A proline on a loop of the target, the preprotein translocase subunit SecB from Thermoanaerobacteraceae, lay against three binder side chains at once. To one side ran an exposed strand edge, and to the other a short helix bearing a histidine. The starting design, a 92-residue minibinder, spanned all three features with its first strand and its first and third helices.

Target sequence: MEDNYKEMIKNIELVNIYLSKLNCIRTSDHKKLLQGINVNFNHNFELGELRGDNFDCKASFNVKGVKEDIEILEINAEFIATYHLENASNIDKELIDKFVKINLPLNVWPYGRELISSMTVRMGLPPLILSTYKIV

Starting binder: SNAGNMRYTSAQIVEAFFKQLLARIKDEGDRKQALADLKILRKLHAEIDALKKKGSKKSLKIAAEKEAKVKKIYDKNVDLYDKIVAEEAAAQ

Predicted complex (target, then binder):
């Protein structure tokens, strides 16, 4: 597994990342903003289509702030990352699943971080900064 | 996992809100008062931070009183913002 994985990732190239979905909502109630807002962050990274020499991955980022059962802010974003890997459709799926779990986040996290920061500013809020991605 | 919590501080919210308010004020008297209020809010936040760093029961009580002052001044300026928006709508 480890040696086959290392060999596979040597041959994988990231060829495209694009934003496929975006939804942003903020409250118009400026008084609620001052009361201290805890913002929950969640993500979901998963394998998409395998086609010949390419495979897609989906990277979803969700930011949600709620105060007294009122939605203060929400950002939902989905990126599609396309990777080139010769004969990807014939590769052991366990190896690709490991890539999605271990390596994909490293490639897409900066995109999620930038989007969340820039969108909060556009929404008239201070920039919201994702922490670093932790590999554990 | 990498799921996590993030937090906006009161100081961050005040700065972001006053950017929006000040950009919208046309009356010079209102603008002068809002700028004065922002200076007071910045000072209160600095005092609150210092009191919380001390951490004694007495210091935390005074910090809470100053936080109530922050809310009162901030909410007054939100009321001004709402008034300006309402006046703009009525002028159409």
């Amino acid at each position: 597994m480890e040696d086959n994985y290392k060999e596979m990732i040597k041959n994988i190239e990231l060829v495209n990342i694009y934003l496929s979905k975006l939804n942003c909502i903020r409250t118009s109630d400026h008084k609620k903003l001052l009361q201290g807002i805890n913002v929950n962050f969640n993500h979901n990274f998963e394998l998409g289509e395998l086609r010949g020499d390419n495979f897609d991955c989906k990277a979803s980022f969700n930011v949600k702030g709620v105060k007294e059962d009122i939605e203060i802010l929400e950002i939902n974003a989905e990126f599609i990352a396309t990777y080139h890997l010769e004969n990807a459709s014939n590769i052991d799926k366990e190896l690709i699943d490991k890539f999605v779990k271990i390596n994909l986040p490293l490639n897409v996290w900066p995109y999620g971080r930038e989007l969340i920061s820039s969108m909060t500013v556009r929404m008239g809020l201070p920039p919201l900064i994702l922490s670093t991605y932790k590999i554990v | 996992s990498n799921a996590g919590n993030m937090r906006y501080t009161s100081a961050q919210i005040v700065e972001a809100f006053f950017k929006q308010l000040l950009a919208r004020i046309k009356d010079e008297g209102d603008r002068k008062q809002a700028l004065a209020d922002l200076k007071i809010l910045r000072k209160l936040h600095a005092e609150i931070d210092a009191l919380k760093k001390k951490g004694s029961k007495k210091s935390l009580k005074i910090a809470a009183e100053k936080e109530a002052k922050v809310k009162k001044i901030y909410d007054k300026n939100v009321d001004l913002y709402d008034k300006i928006v309402a006046e703009e709508a009525a002028a159409q």

All structures and binding outcomes here were computer predictions, and none was measured. Each candidate carried mutations in the binder and was compared with the parent sequence, meaning the best design up to that point.

## Candidate 1

For the p.Tyr74Met variant, predicted binding strength shrank. Tyr74, on the binder's third helix, had hydrogen-bonded to the backbone of the target's His30 and rested against both His30 and Leu34. Methionine, with neither ring nor hydroxyl, kept only Leu34, and binder Phe17 also left His30. Losing this grip on the histidine probably explained the decline.

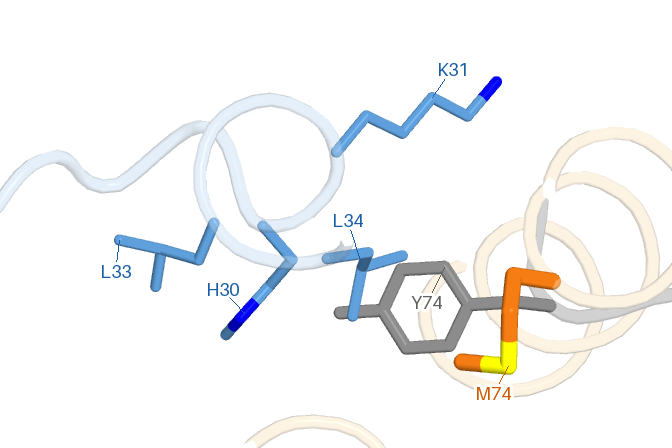
The p.Tyr74Met site with target His30, Lys31, Leu33 and Leu34, showing the old side chain in gray, the new in orange and target residues in blue. Throughout, dashed lines are the polar contacts of just the one model drawn; only those that persist from model to model count as bonds in the text.

## Candidate 2

The affinity prediction for p.Ala16Thr/p.Tyr74Phe/p.Asp75Ser was a decline from the parent sequence. Thr16, on the first helix, still met the target's Leu125 and Pro126, and Ser75 still met its Lys31. Phe74 lost both contacts with target His30, hinting that a ring alone was insufficient, although the accompanying mutations may have contributed.

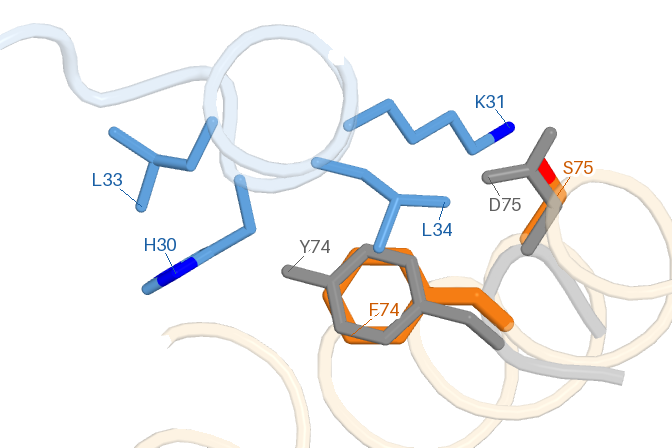
The p.Tyr74Phe/p.Asp75Ser mutations beside target His30, Lys31 and Leu34.

## Candidate 3

The change p.Asn2Leu/p.Arg7Asn/p.Val78Tyr loosened the binder's modelled hold. Near the amino terminus, Leu2 kept the target's Tyr133 but gave up His43 and Lys134. On the strand, the shorter Asn7 lost arginine's hydrogen bond to target Asn38. Tyr78 gained a hydrogen bond to target His30 but left Lys31, while binder Phe17 and Tyr74 stopped packing against that histidine, possibly through crowding.

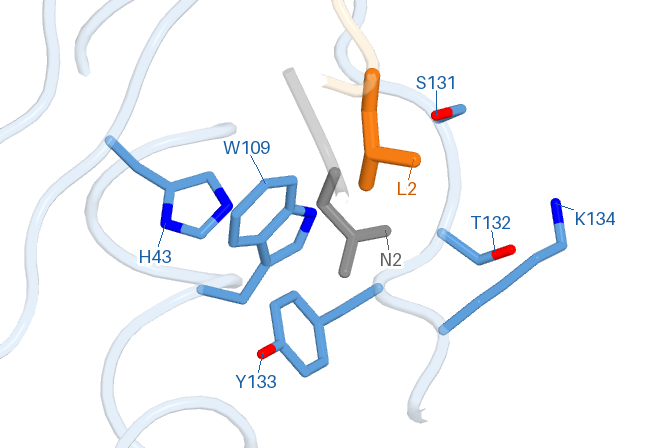
The p.Asn2Leu mutation near target His43, Tyr133 and Lys134.

## Candidate 4

With p.Arg7Leu/p.Ile13Phe/p.Ala16Met, the binder was expected to bind less potently than the parent sequence. Leu7 could not hydrogen-bond to the target's Asn38. On the first helix, Phe13 reached beyond target Leu33 to Ile37 and Pro126, while Met16 kept alanine's partners. The extra nonpolar contact evidently did not offset the costs of this combination.

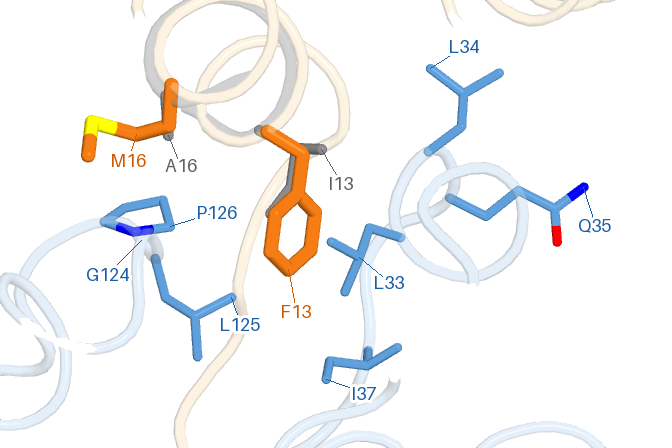
The p.Ile13Phe/p.Ala16Met mutations among target Leu33, Ile37, Leu125 and Pro126.

## Candidate 5

For p.Tyr8His/p.Gln12Arg/p.Ile13Trp, computed binding weakened. Tyr8 had paired with the backbone of the target's Ile37, packed against Ile37, Leu125, Pro126 and Leu128, and hydrogen-bonded to the Pro126 backbone. The smaller, more polar His8 lost those hydrogen bonds and both leucines, a plausible cause. Arg12 stayed on the proline, and Trp13 spread across the target's helix and loop without rescuing the candidate.

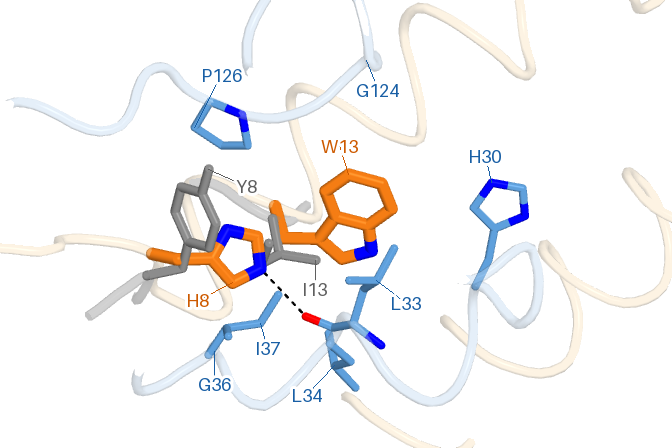
The p.Tyr8His/p.Ile13Trp mutations with target His30, Leu33, Ile37 and Pro126.

## Candidate 6

Predicted affinity for p.Asn2Glu/p.Tyr74Phe/p.Asp75Glu fell below that of the parent sequence. Glu2 abandoned the target's His43, Tyr133 and Lys134, merely grazing Phe41 and Asn42. Glu75 stayed against target Lys31, but Phe74 again let go of His30. Either end of the interface could have been responsible.

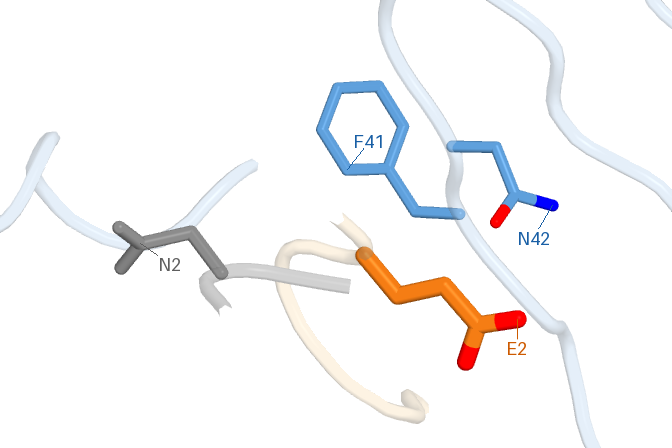
The p.Asn2Glu mutation near target Phe41 and Asn42, with the old binder overlaid on the new pose.

## Candidate 7

The single change p.Ile13Arg made the predicted hold far looser. Isoleucine had rested against the target's Leu33; with arginine, no reliable bound arrangement emerged. A long, charged side chain was probably hard to accommodate in these nonpolar surroundings, where it would have to shed water.

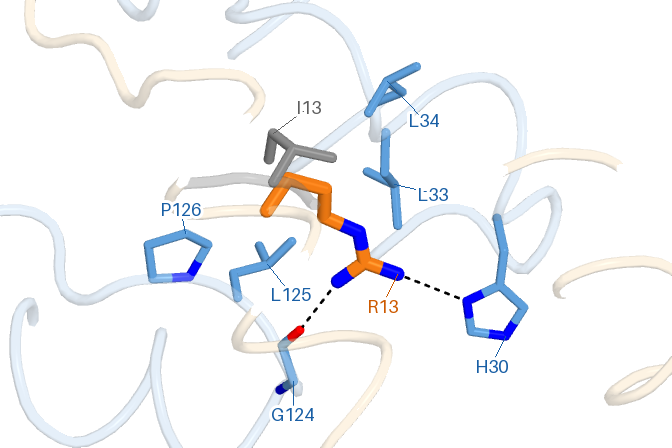
The p.Ile13Arg mutation near target Leu33, Leu34, Leu125 and Pro126.

## Candidate 8

The mutations p.Gly4Met/p.Asp75Gln/p.Asp79Gln rendered the binder much less potent in the prediction. Gly4 had paired with the backbone of the target's Phe41, while both aspartates met its Lys31, Asp79 through a salt bridge. Removing their negative charge may have mattered, but the complex was too uncertain to separate that from the effect of Met4.

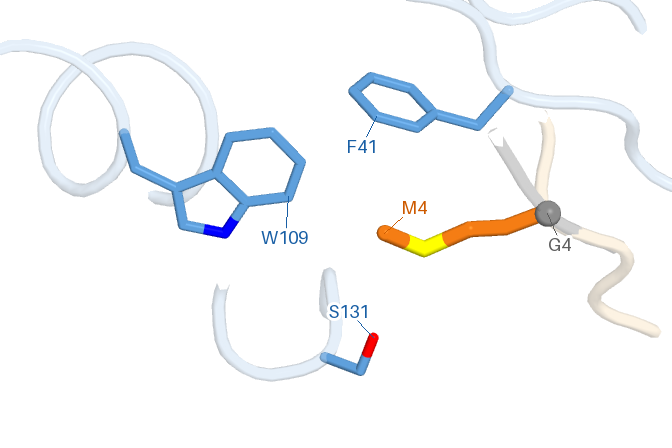
The p.Gly4Met mutation near target Phe41, Trp109 and Ser131.

## Candidate 9

For p.Ala3Leu/p.Ile13Trp/p.Val70Phe, predicted binding strength dropped sharply, and the binder could not be placed with confidence. Ala3 had only brushed the target's Phe41 and Asn42, and Val70 its Leu34. Trp13 had still allowed a defined complex in candidate 5, so it was unlikely to be the whole explanation. Enlarging positions 13 and 70 together perhaps crowded the target's helix.

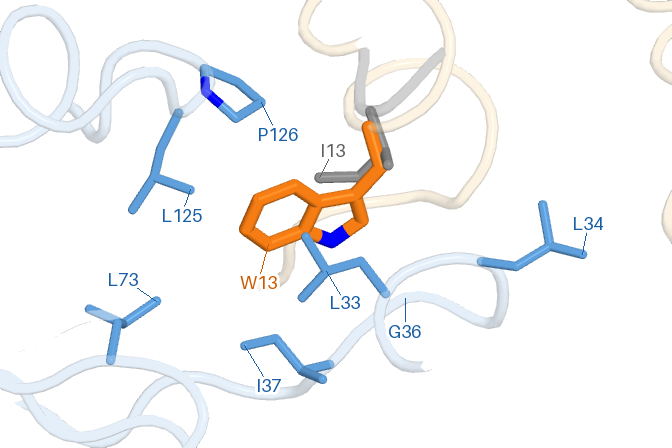
The p.Ile13Trp mutation near target Leu33, Leu34, Ile37 and Pro126.

## Candidate 10

The affinity forecast for p.Ile13Tyr/p.Phe17Ser/p.Tyr81Asn was a steep decline. Binder Phe17 and Tyr81 had both leaned on the target's His30, and Ile13 on its Leu33. Replacing two rings with small polar groups plausibly stripped the histidine of its cover, though no dependable structure was available to confirm this.

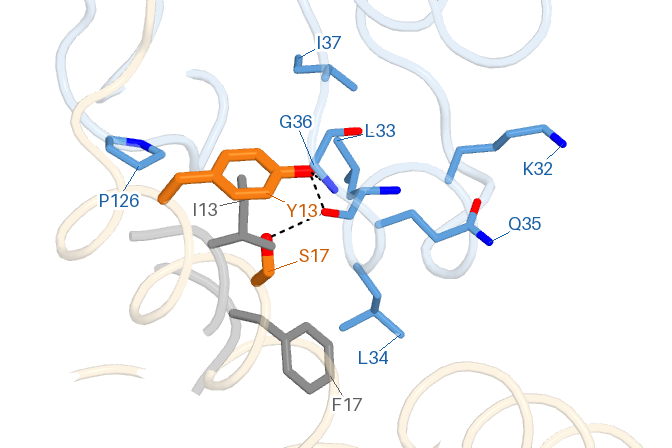
The p.Ile13Tyr/p.Phe17Ser mutations near target Leu33, Leu34 and Pro126.

## Candidate 11

The change p.Ala16Phe/p.Phe17Leu/p.Asp79Leu greatly loosened the computed hold and left the binder's placement unresolved. It put a bulky ring where alanine had met the target's Leu125 and Pro126, took a ring away from its His30, and removed the charge paired with its Lys31. Any of these could have contributed.

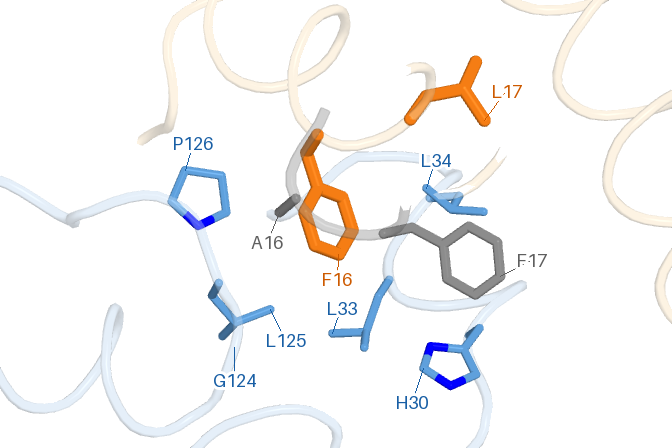
The p.Ala16Phe/p.Phe17Leu mutations near target His30, Leu125 and Pro126.

## Candidate 12

With p.Ser10Thr/p.Ile13Val/p.Val78Trp, predicted potency fell far below that of the parent sequence. Ser10 had skimmed the target's Leu34, Ile13 had met Leu33, and Val78 had sat against His30 and Lys31. No trustworthy complex resulted. Tryptophan was the most drastic substitution and may have been too large, but the two subtler mutations could not be cleared.

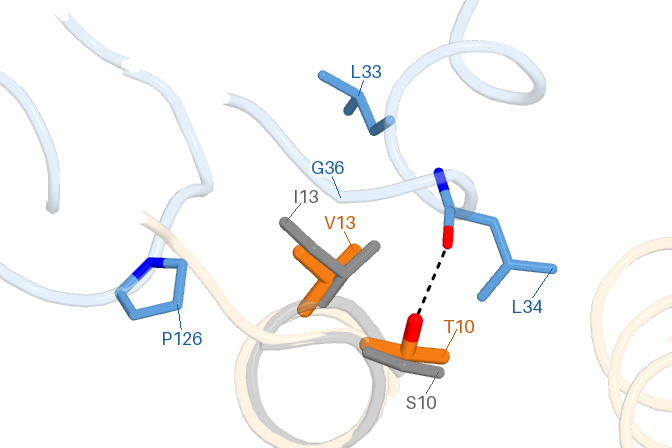
The p.Ser10Thr/p.Ile13Val mutations near target Leu33, Leu34 and Pro126.

## Candidate 13

For p.Gly4Pro/p.Met6Phe/p.Asp75Ala, modelled binding strength diminished. Pro4 touched the target's Phe41 but lost the backbone hydrogen bond to it; proline lacks an amide hydrogen and generally suits strand pairing poorly. Phe6 kept its backbone bond to target Val39 while trading packing there for Ile129, and Ala75 stayed against target Lys31. The interrupted pairing was a likely cost.

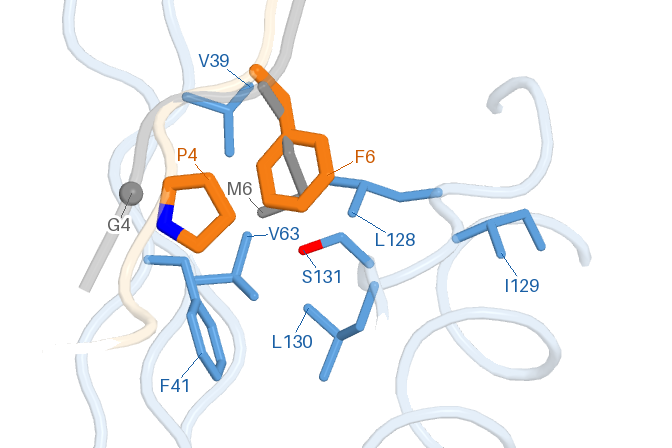
The p.Gly4Pro/p.Met6Phe mutations with target Val39, Phe41, Leu128, Ile129 and Leu130.

## Candidate 14

Predicted affinity for p.Ala3Phe showed no real departure from the parent sequence, which was retained. Where alanine had made little contact, the ring reached the target's Phe41, His43, Trp109, Tyr133 and Lys134. Binder Asn2, however, lost its packing on His43 and Tyr133 and its bond to Lys134. One residue seemed simply to have taken over from its neighbour.

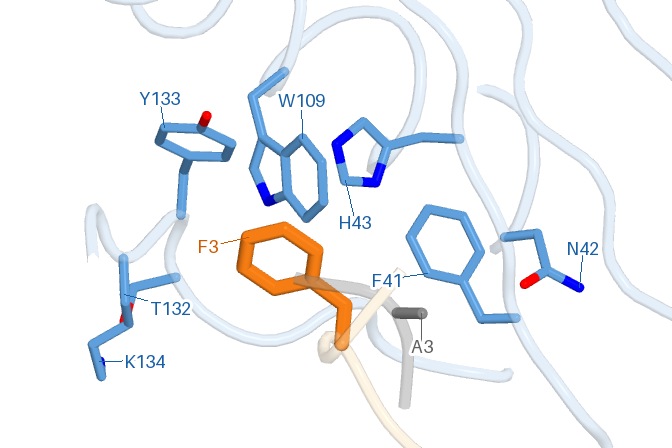
The p.Ala3Phe mutation among target Phe41, His43, Trp109, Tyr133 and Lys134.

## Candidate 15

The change p.Gly4Gln/p.Met6Tyr/p.Asp82Asn tightened the predicted hold, and this candidate became the parent sequence. Gln4 preserved backbone pairing with the target's Phe41 and added side-chain packing. Tyr6 still paired with target Val39 and packed against Phe41, Leu128 and Leu130, while its hydroxyl could now bond to the Ser131 backbone.

Binder Asn2 exchanged target Tyr133 and Lys134 for backbone pairing with His43, and binder Asn5 bonded to target Asn40. Asn82, like the aspartate before it, made no lasting contact. A better-secured strand probably explained the gain, though no mutation was tested alone.

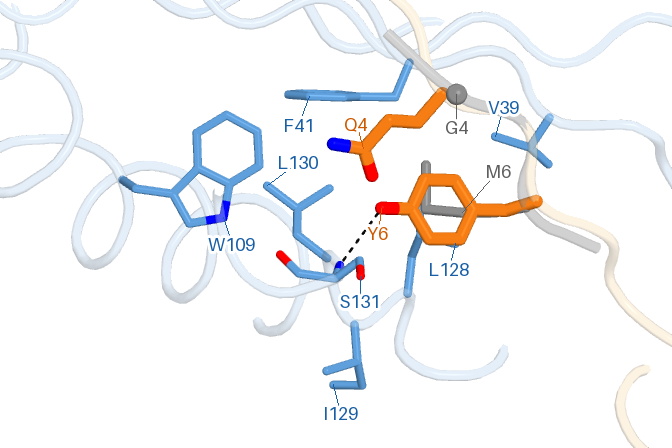
The p.Gly4Gln/p.Met6Tyr mutations with target Val39, Phe41, Leu128, Leu130 and Ser131.

## Candidate 16

The mutation p.Phe17Tyr left the binder less potent than the new parent sequence, by prediction. The ring still lay against the target's His30, although binder Ile13 lost contact with target Leu34. The added hydroxyl found no hydrogen-bonding partner on the target and may have been costly to bury.

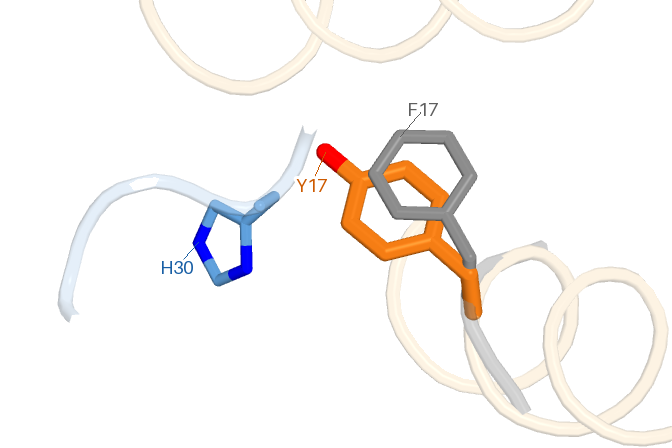
The p.Phe17Tyr mutation beside target His30.

## Candidate 17

For p.Gln12Met, predicted binding strength grew, and the mutation was carried forward. Both side chains lay against the target's Pro126, and binder Ile13 actually lost contact with target Leu34 and Pro126, so the contacts alone did not explain the gain. Nonpolar methionine probably suited the proline's hydrocarbon ring better than a polar amide did.

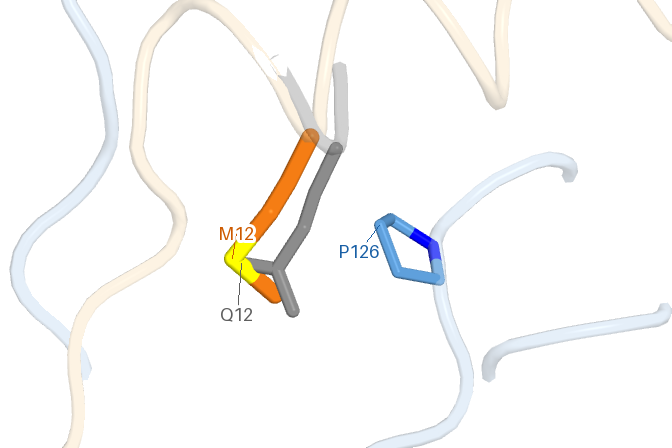
The p.Gln12Met mutation beside target Pro126.

## Candidate 18

The affinity prediction for p.Ser1Asn/p.Ala3Asn/p.Lys32Glu roughly matched the parent sequence, so these mutations were not kept. Position 1 still only grazed the target's His43, and position 32, on the second helix, stayed out of steady contact. Asn3 gained a hydrogen bond to target Asn40 while binder Asn2 lost one to His43, perhaps an even exchange.

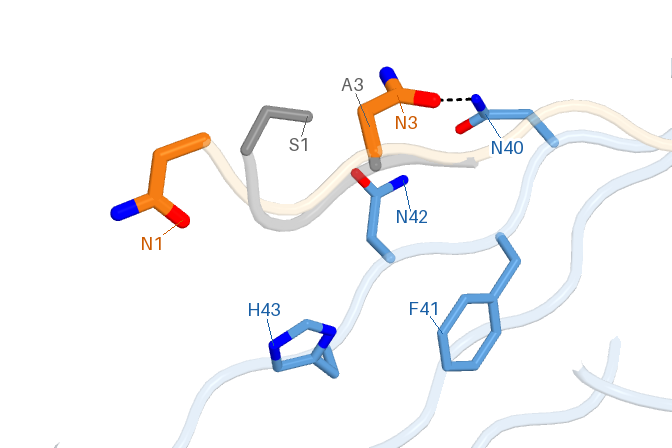
The p.Ser1Asn/p.Ala3Asn mutations near target Asn40, Phe41, Asn42 and His43.

## Candidate 19

The change p.Asn5Lys/p.Tyr8Trp/p.Glu15Gln gave a tighter computed hold and was adopted. Trp8 kept the backbone pairing with the target's Ile37 and the packing against Ile37, Val39, Leu125 and Pro126. It gave up Leu128 and the hydrogen bond to Pro126 but reached Leu73 and Thr120, and binder Ile13 regained the proline. Lys5 lost the bond to target Asn40, and position 15 had no steady contact before or after. Fuller occupation of a largely nonpolar pocket by tryptophan was the likeliest explanation, although it was not isolated.

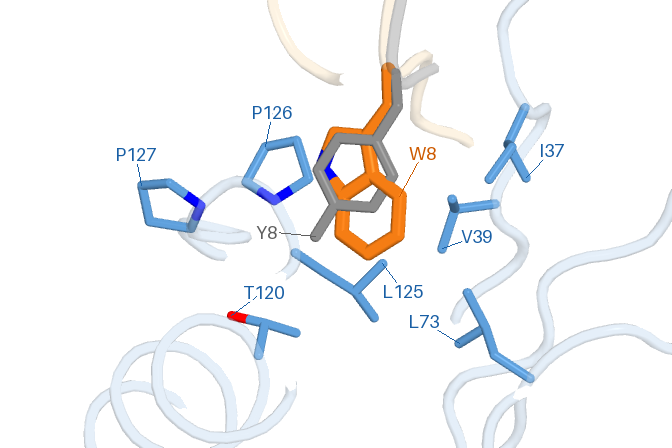
The p.Tyr8Trp mutation among target Ile37, Val39, Leu73, Thr120, Leu125 and Pro126.

## What the target asked of a binder

Candidate 19 was the best design overall, carrying p.Gly4Gln/p.Asn5Lys/p.Met6Tyr/p.Tyr8Trp/p.Gln12Met/p.Glu15Gln/p.Asp82Asn. It was predicted to bind far better than the starting design, with a confidently modelled interface.

Final binder: SNAQKYRWTSAMIVQAFFKQLLARIKDEGDRKQALADLKILRKLHAEIDALKKKGSKKSLKIAAEKEAKVKKIYDKNVDLYNKIVAEEAAAQ

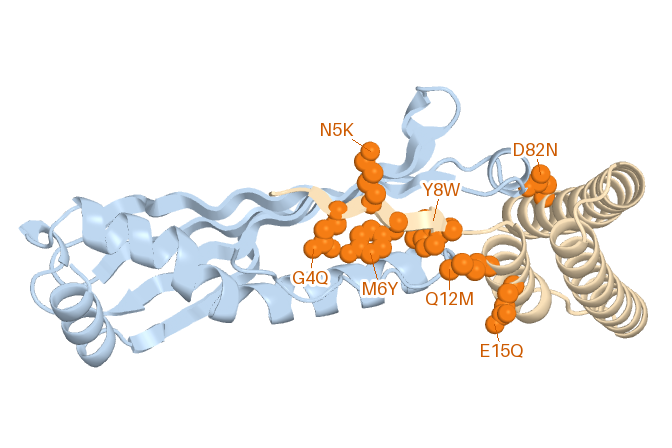
The whole final complex, with the target in pale blue, the binder in pale orange and side chains that differ from the start as orange spheres.

The predictions favored an unbroken binder strand, with positions 2, 4, 6 and 8 paired to the target's His43, Phe41, Val39 and Ile37. The preferred combination had glutamine at 4, tyrosine at 6 to bond with the target's Ser131 backbone, and tryptophan at 8 to fill the pocket beside its Pro126. Asn2 and Arg7 supplied polar contacts.

On the first helix, the predictions favored nonpolar side chains: methionine at 12 and alanine at 16 against the target's proline, isoleucine at 13 against its Leu33, and phenylalanine at 17 against its His30. On the third helix, they favored keeping Tyr74, Val78 and Tyr81 around that histidine, with Asp75 and Asp79 beside target Lys31.

The clearest things to avoid, each tested alone, were arginine at 13, tyrosine at 17 and methionine at 74. Proline in the strand, histidine at 8, aromatic rings at 13 or 78, phenylalanine at 74 and loss of the Asp79 charge were disfavored only in combinations, so those warnings were less certain.